Nanobody variants against a PadR-like transcriptional regulator

The starting design was a 116-residue nanobody (VHH) that sat against its target using framework residues as well as its CDR loops. The target was a PadR-like family transcriptional regulator from Thomasclavelia, possibly just one domain of it. All structures and outcomes here are computed predictions that have not been verified by experiment.

Target sequence: MAREQYQRLTEPMFYLLLTVIEENHGYAMMQDIQMLSHNRVKVGNGTMYNLLDRFMNDGIIELTGVEARKKYYKITSKGLELLKQERRLLKQQIDDSDFLEK

Starting design: EVQLVESGGGLVQAGGSLRLSCAASGSISNFVVIGWYRQAPGKQRVVVASITSDGTTYYSNSVKGRFTISRDNAKNTVYLQMNSLKPEDTAVYYCWLFLSSGRRYWGQGTQVTVSS

Here is the predicted structure of the unmutated complex.
């Protein structure tokens, strides 16, 4: 049980995975992260491809096709579970800090 | 299924104004973010402005102070008021919608041309 805990997702990792719930490609993903996060989260080209490579190697995303020199990706069930776990942990932190809303 | 229809583009002289509209074919009450991208000739598509369901807005530095994004929930419509237009604002403007379901939608785009 303890050995099955995953590492936390960084904010760039979290938003990157949101952008591939549906099939997407690298440049569009960078723009979608900017739009979704209101420019709080910026992922440069090199960082993007490093994350994509790591996520593919770890089975978190998969390549779904290549069209016009663009590689397309989509989240796997493993990746979706990581997203759900991170969301749960974030909600727990919000709940634990509810007194800050007063 | 949602369809986005942009309107309001056209030709305008520098210093002029245009108001873009993005009308959704159905309720967008569950949206997370809606906004505008633009793509100038030969350039990559970039973020222009966005608004969240709670009313928080974002503007890229190139348009801040000149453009205003707003919404009319009753009409399922988002507006982009573009003032003090410059030739550099010439682009196809695309409406983009992200729903809480994880689905995203694009409009077909509307051309804005600013002549000097």
């Amino acid at each position: 049980m303890a050995r099955e805990q995953y590492q936390r997702l960084t904010e760039p990792m979290f938003y990157l995975l949101l952008t591939v719930i549906e099939e997407n490609h690298g440049y569009a993903m960078m723009q979608d992260i900017q739009m979704l996060s209101h420019n709080r989260v910026k992922v440069g080209n090199g960082t993007m491809y490093n994350l994509l490579d790591r996520f593919m190697n770890d089975g978190i995303i998969e390549l779904t096709g290549v069209e016009a020199r663009k590689k397309y990706y989509k989240i796997t069930s493993k990746g979706l579970e990581l997203l759900k776990q991170e969301r749960r942990l974030l909600k727990q932190q919000i709940d634990d800090s509810d007194f800050l809303e007063k | 299924e949602v369809q986005l229809v942009e309107s309001g583009g056209g030709l305008v002289q520098a210093g002029g104004s245009l108001r873009l509209s993005c009308a959704a074919s159905g309720s967008i009450s569950n949206f997370v973010v809606i906004g505008w991208y633009r793509q100038a000739p030969g350039k990559q598509r970039v973020v222009v402005a966005s608004i969240t369901s709670d009313g928080t807005t974002y503007y890229s530095n190139s348009v801040k102070g000149r453009f205003t994004i707003s919404r009319d929930n009753a009409k399922n419509t988002v507006y982009l008021q573009m003032n003090s237009l410059k030739p550099e604002d010439t682009a196809v403007y695309y409406c983009w919608l992200f729903l809480s379901s994880g689905r995203r939608y694009w409009g077909q785009g509307t051309q804005v041309t600013v002549s000097s």

Numbering runs sequentially along each chain and follows no antibody scheme. The binder's framework residues Tyr37, Gln44, Arg45 and Val47 lay along a helical stretch of the target, meeting Tyr27, Gln31, Asp32, Gln34 and Met35. Val33 of CDR1, with Trp96 and Phe98 of CDR3, covered the target's hydrophobic Met35 and Leu36. In CDR2, Ser50, Thr52 and Tyr58 met the target loop carrying His38 and Asn39. Arg103 and Arg104 of CDR3 both formed salt bridges with target Glu22, and Arg104 made another with Asp32.

Each variant was made from the best design so far, called the template, and compared with it. All changes were in the binder.

Variant 1. Thr56 to Arg, Tyr58 to Glu, Trp96 to Phe and Arg103 to Gln. Predicted outcome: a large loss of affinity. The variant could not be placed reliably on the target. Tyr58 had engaged target His38 and Asn39, Trp96 had covered Asp32, Met35 and Leu36, and Arg103 had paired with Glu22, while Thr56 only grazed His38. With so much altered, no single change could be blamed.

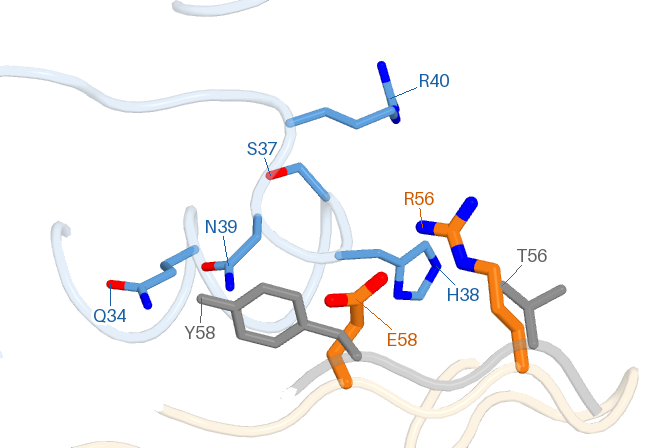
Tyr58 to Glu and Thr56 to Arg near target His38 and Asn39, with old side chains in gray, new ones in orange and target residues in blue. These views use one predicted model apiece and draw its polar contacts as dashes; the text follows the consensus of the predictions, so the two can differ.

Variant 2. Arg103 to Met seemed to leave predicted affinity about the same. Methionine still rested on target Glu22 but could not form the salt bridge, suggesting that this charge pair was dispensable. Elsewhere, binder Trp96 gained a hydrogen bond to Asp32, while Tyr37 and Arg45 lost theirs to Asp32 and Tyr27. The starting design remained the template.

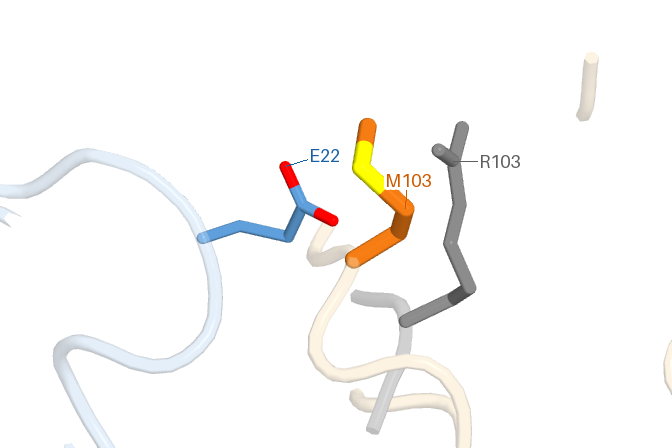
Arg103 to Met beside target Glu22.

Variant 3. Ser50 to His, Ile51 to Leu, Thr52 to Pro and Arg104 to Asp together likely made a far looser binder, with no dependable pose in the model. The three CDR2 positions had all bordered target His38, with Ser50 hydrogen-bonding to it. Aspartate at 104 would face the acidic Glu22 and Asp32, so repulsion was one plausible cause among several.

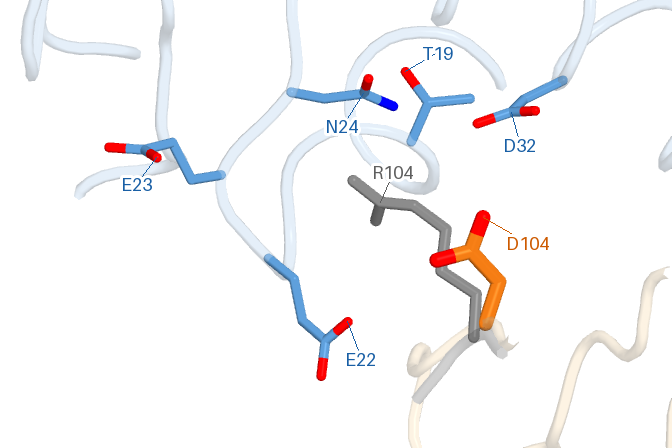
Arg104 to Asp, overlaid on the earlier pose, near target Glu22, Glu23 and Asp32.

Variant 4. A quick look at Gly35 to Ser with Ser50 to Arg: predicted binding suffered badly, and no convincing complex emerged. Gly35 in CDR1 had lightly touched target Met35, and Ser50 had hydrogen-bonded to His38. Both replacements were larger, and either may have crowded the interface.

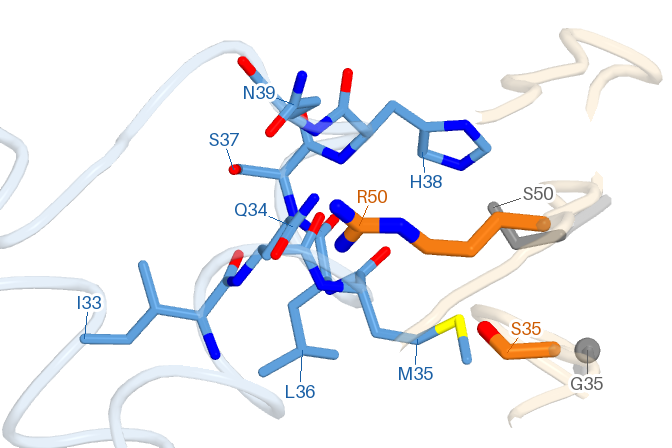
Ser50 to Arg and Gly35 to Ser, overlaid on the earlier pose, near target Met35 and His38.

Variant 5. Tyr58 to Arg. Predicted outcome: a gain of affinity. Arginine kept the packing on target His38 but gave up Asn39, and the pose shifted. Binder Arg45 now packed and hydrogen-bonded with Gln31, and Val47 reached His38. Val33 loosened from Met35 and Leu36, and Tyr37 lost its bond to the Gln31 backbone. The benefit may have come from this reseating of the framework. This variant became the template.

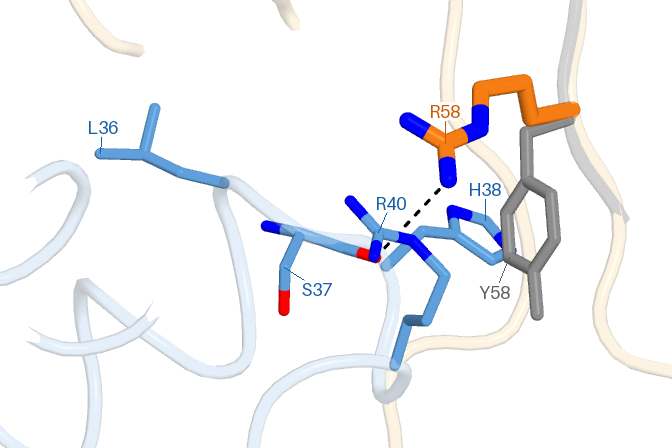
Tyr58 to Arg near target His38, with the old binder overlaid on the new pose.

Variant 6. Phe98 to Arg appeared to diminish predicted affinity sharply, leaving the binder without a reliable placement. The CDR3 phenylalanine had rested on target Leu36. A charged group is a poor partner for a leucine side chain, which probably explained the loss.

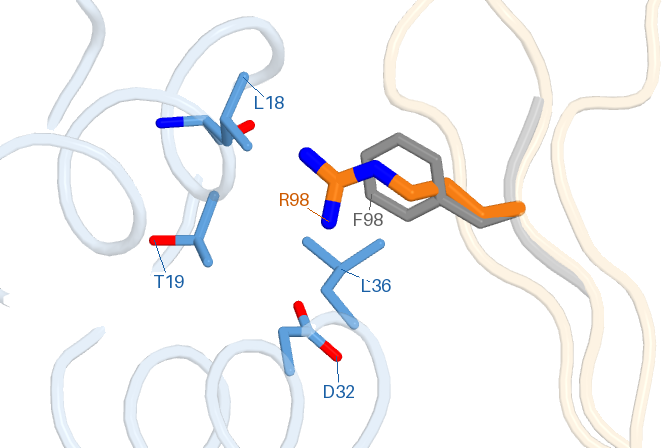
Phe98 to Arg, overlaid on the earlier pose, near target Leu18 and Leu36.

Variant 7. Val33 to Ile with Arg58 to Tyr likely made a looser binder than the template, according to the model. Val33 had only brushed target Leu36, whereas isoleucine packed on His38. The restored tyrosine also packed on His38 and hydrogen-bonded to its backbone, while binder Val47 lost Gln34. These contacts did not clearly explain the decline.

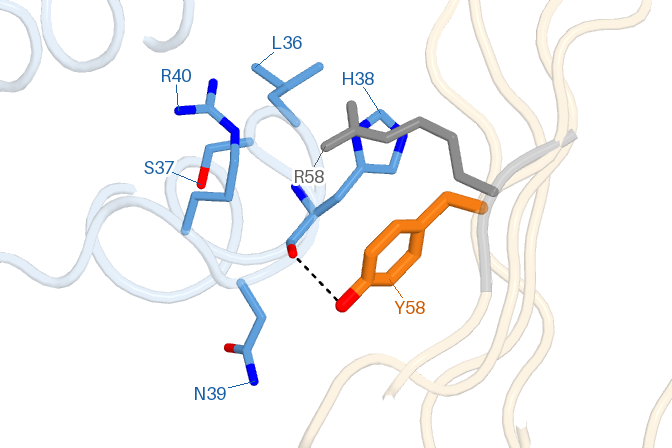
Arg58 to Tyr near target His38 and Asn39.

Variant 8. In brief, Phe98 to Lys was predicted to hurt binding greatly. As with arginine, no trustworthy pose was found. A second positively charged replacement strengthened the inference that target Leu36 needed a nonpolar partner here.

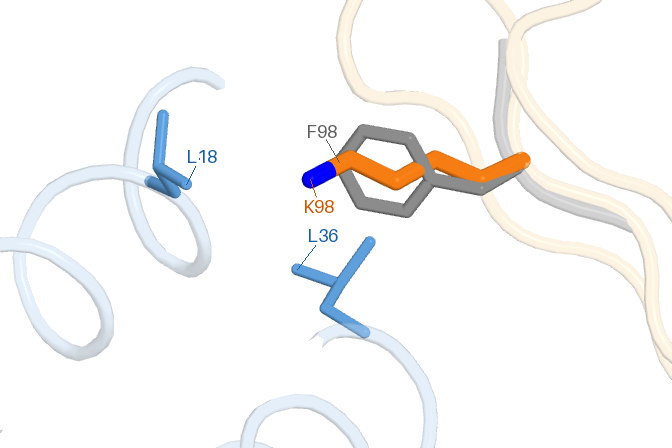
Phe98 to Lys, overlaid on the earlier pose, near target Leu18 and Leu36.

Variant 9. Arg58 to Lys and Arg104 to Glu. Predicted outcome: a large loss of affinity, with no settled pose. Arg58 had packed on target His38. In this template, Arg104 had paired with Asp32, packed on Asn24 and hydrogen-bonded to the Glu23 backbone. Reversing its charge beside these acidic residues was the likelier problem, although the lysine was not tested alone.

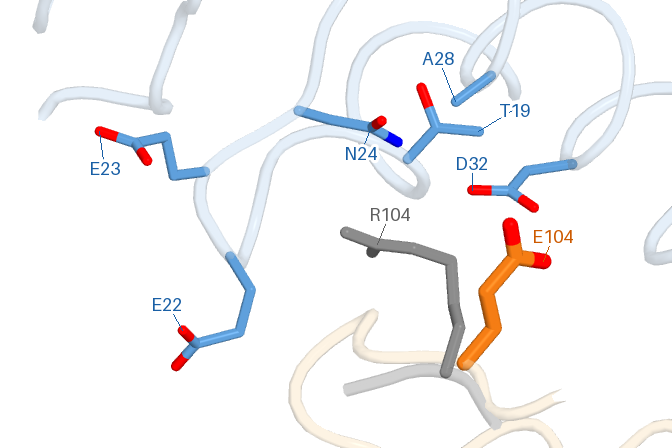
Arg104 to Glu, overlaid on the earlier pose, near target Glu22, Glu23 and Asp32.

Variant 10. Ser101 to Ile seemed to weaken predicted affinity severely, and the binder could not be positioned with confidence. This CDR3 serine had made only glancing contact with target Ile21 and Glu22, which did little to explain the result. A bulky, branched side chain may have disturbed the binder's loop.

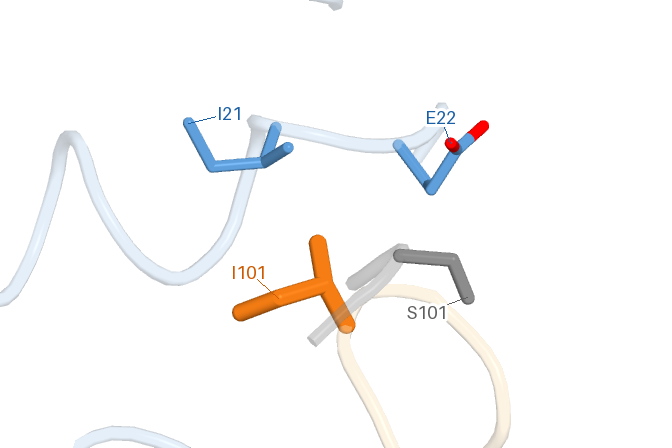
Ser101 to Ile beside target Ile21 and Glu22.

Variant 11. Thr52 to Asn, Arg58 to Asn, Phe98 to Tyr and Arg104 to Gly likely gave a much looser binder, for which no reliable complex was modelled. Thr52 had no steady contact in this template, but the other three had engaged target His38, Leu36 and Asp32, respectively. The loss could have arisen at any of these sites.

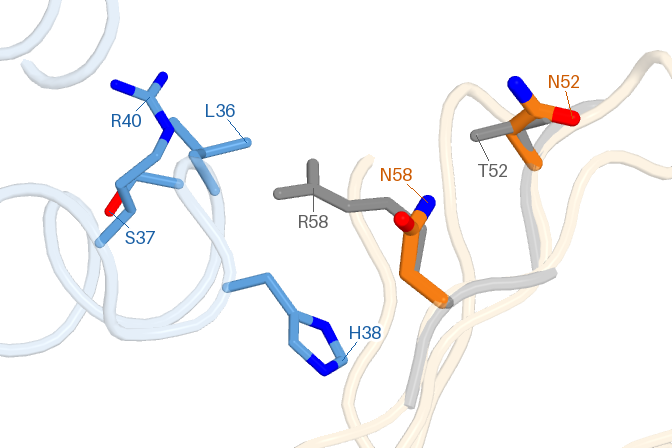
Arg58 to Asn and Thr52 to Asn, overlaid on the earlier pose, near target Leu36 and His38.

Variant 12. A quick look at Gly102 to Asn: it was predicted to hurt binding heavily, and it yielded no convincing pose. The CDR3 glycine had just skimmed target Ile21 and Glu22. Asparagine may have been too large or too polar for the spot beside Ile21.

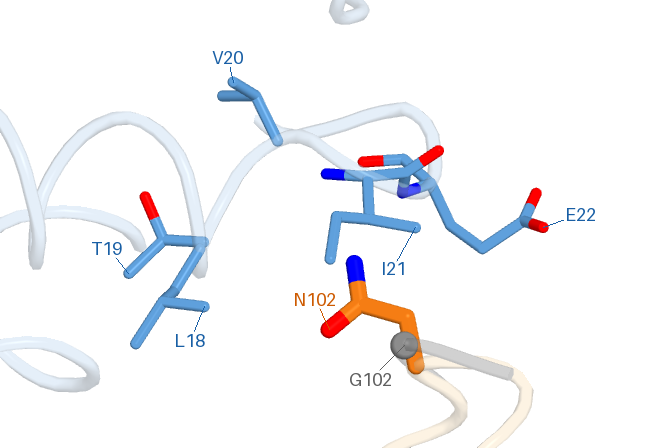
Gly102 to Asn near target Ile21 and Glu22.

Variant 13. Thr52 to Ser, Thr57 to Ile, Arg58 to Tyr and Arg104 to Ser. Predicted outcome: a gain of affinity. Tyr58 again packed on target His38 and Asn39 and hydrogen-bonded to Asn39. Ser104 replaced the arginine's broader contacts with a hydrogen bond to Asp32. Ser52 grazed His38, and position 57 still had no steady contact. The pose shifted: binder Val33 settled on Leu36 and His38, Tyr37 regained the Gln31 backbone, and the Arg45 and Val47 contacts gained in variant 5 disappeared. The credit could not be divided, but a positive charge at 104 was evidently not essential. All four changes entered the template.

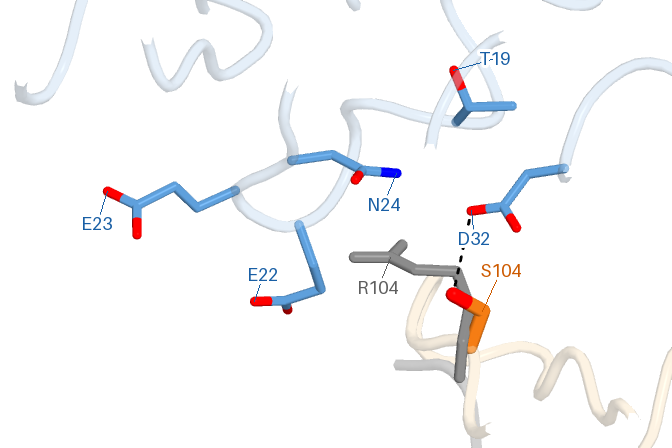
Arg104 to Ser near target Glu22 and Asp32.

Variant 14. Val32 to Phe, Gly35 to Thr, Ser52 to His and Phe98 to Gly seemed to cut predicted affinity sharply, leaving no dependable pose. The first three added bulk where the binder had lightly touched target Leu36, Met35 and His38, respectively. The fourth removed the ring covering Leu36. Crowding, lost packing or both may have been responsible.

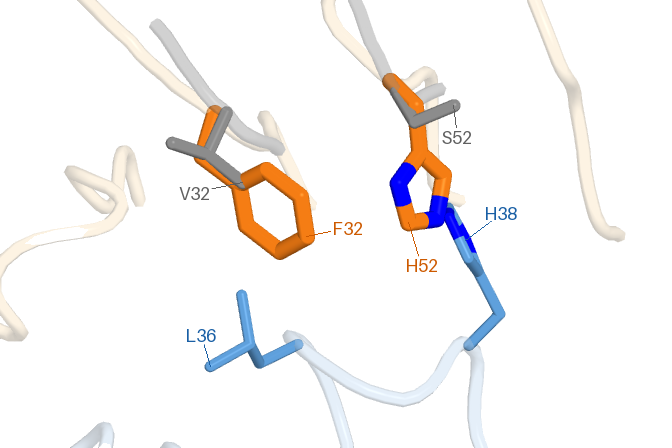
Val32 to Phe and Ser52 to His, overlaid on the earlier pose, near target Leu36 and His38.

Variant 15. Gly35 to Tyr likely made the binder far looser, and the model offered no reliable placement. Glycine had sat just within reach of target Met35, probably leaving no room for a ring. The unsuccessful combinations containing serine or threonine here were consistent with a tight space.

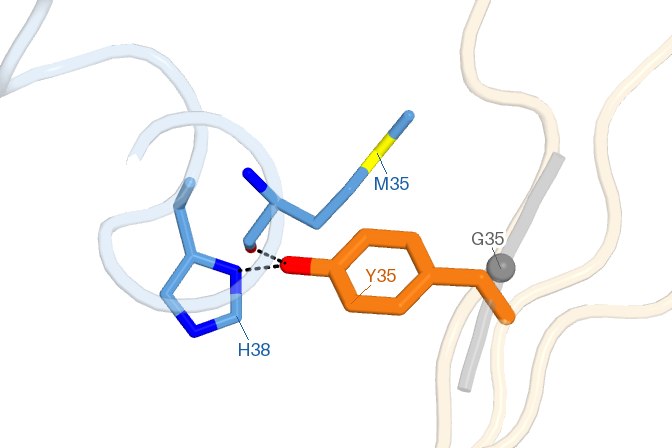
Gly35 to Tyr near target Met35 and His38.

Variant 16. In brief, Thr56 to Phe was predicted to help binding. The CDR2 threonine had hardly reached target His38, whereas phenylalanine packed against it, with no other contacts gained or lost. An aromatic ring suits the flat side chain of histidine, and this added packing probably accounted for the gain. Phe56 was carried into the template.

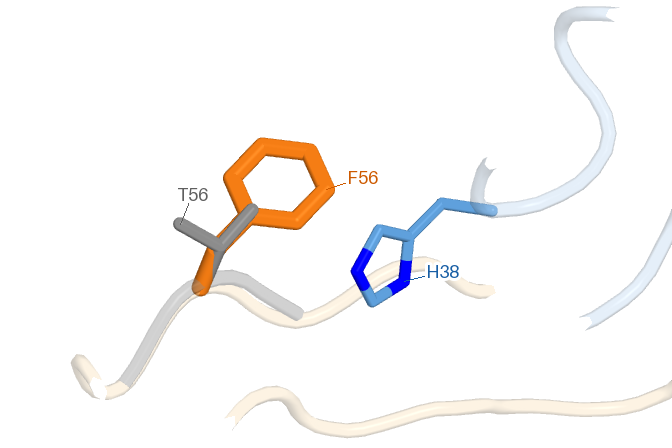
Thr56 to Phe beside target His38.

Variant 17. Val32 to Ile, Val33 to Trp, Phe98 to Leu and Arg103 to Asn. Predicted outcome: a large loss of affinity, without a credible pose. Val32, Val33 and Phe98 had all bordered target Leu36, Val33 had also packed on His38, and Arg103 had rested on Glu22. Tryptophan may have overfilled the space at 33, though the other changes could have contributed.

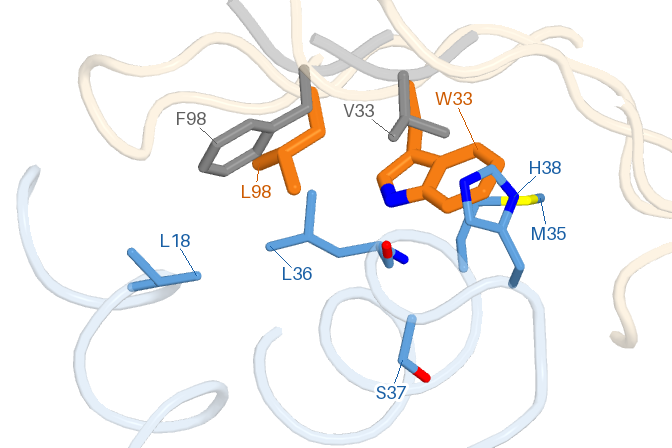
Val33 to Trp and Phe98 to Leu, overlaid on the earlier pose, near target Leu36 and His38.

Variant 18. Tyr58 to Thr appeared to diminish predicted affinity greatly. Threonine still packed on target His38 but lost both the packing and the hydrogen bond with Asn39. Binder Val33 moved from His38 to Met35, Ser104 lost its bond to Asp32, and Trp106 left Gln31. Arginine had done well without Asn39 in an earlier template, so the threonine's short reach may have mattered more than that one bond.

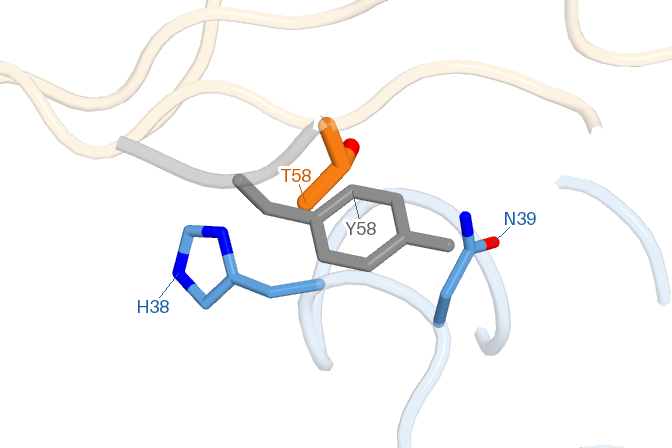
Tyr58 to Thr beside target His38 and Asn39.

Variant 19. Val33 to Ala with Gly102 to Ala likely made a tighter binder than the template, according to the model. Ala33 kept only a light touch on target Leu36 and His38, while Ala102 packed on Ile21. Binder Trp106 gained packing on Ala28, and Tyr37 lost its bond to the Gln31 backbone. A methyl group at 102 may have fitted where asparagine had not, though neither alanine was tested alone. Both changes were kept.

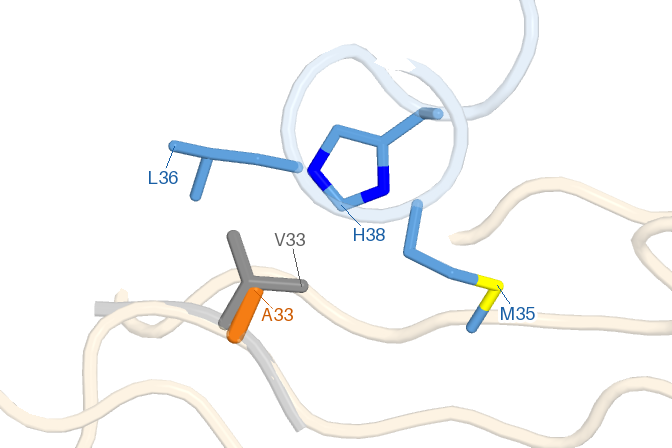
Val33 to Ala near target Met35, Leu36 and His38.

Variant 19 was the best design overall, with a confidently modelled interface and much stronger predicted binding than the start. It carried Val33 to Ala, Thr52 to Ser, Thr56 to Phe, Thr57 to Ile, Gly102 to Ala and Arg104 to Ser, and position 58 had returned to tyrosine.

Final design: EVQLVESGGGLVQAGGSLRLSCAASGSISNFVAIGWYRQAPGKQRVVVASISSDGFIYYSNSVKGRFTISRDNAKNTVYLQMNSLKPEDTAVYYCWLFLSSARSYWGQGTQVTVSS

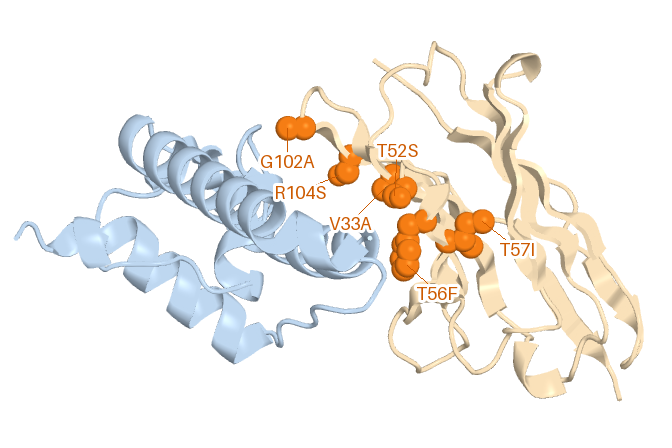
The whole final complex, with the target in pale blue, the binder in pale orange and the side chains that differ from the start as orange spheres.

Against this target, the predictions favored nonpolar cover for the helical Met35 and Leu36, supplied by binder Tyr37, Val47, Trp96 and Phe98, with Arg45 and Trp106 extending the interface to Tyr27 and Ala28. At the target's His38 and Asn39 loop, they favored an aromatic ring at binder position 56, a large side chain at 58 (tyrosine or arginine, depending on the surrounding changes) and a hydrogen bond from Ser50. Neutral hydrogen bonds from Trp96 and Ser104 sufficed for target Asp32, and Glu22 accepted either arginine or methionine at 103. The best design had small residues at 33, 35, 101 and 102, with Ala102 meeting target Ile21.

The predictions argued against a positive charge at 98, a short side chain at 58, bulk at 35 or 101, and asparagine at 102. Acidic residues at 104 and larger ones at 33 or 50 also looked unfavorable, although these were only tried alongside other changes.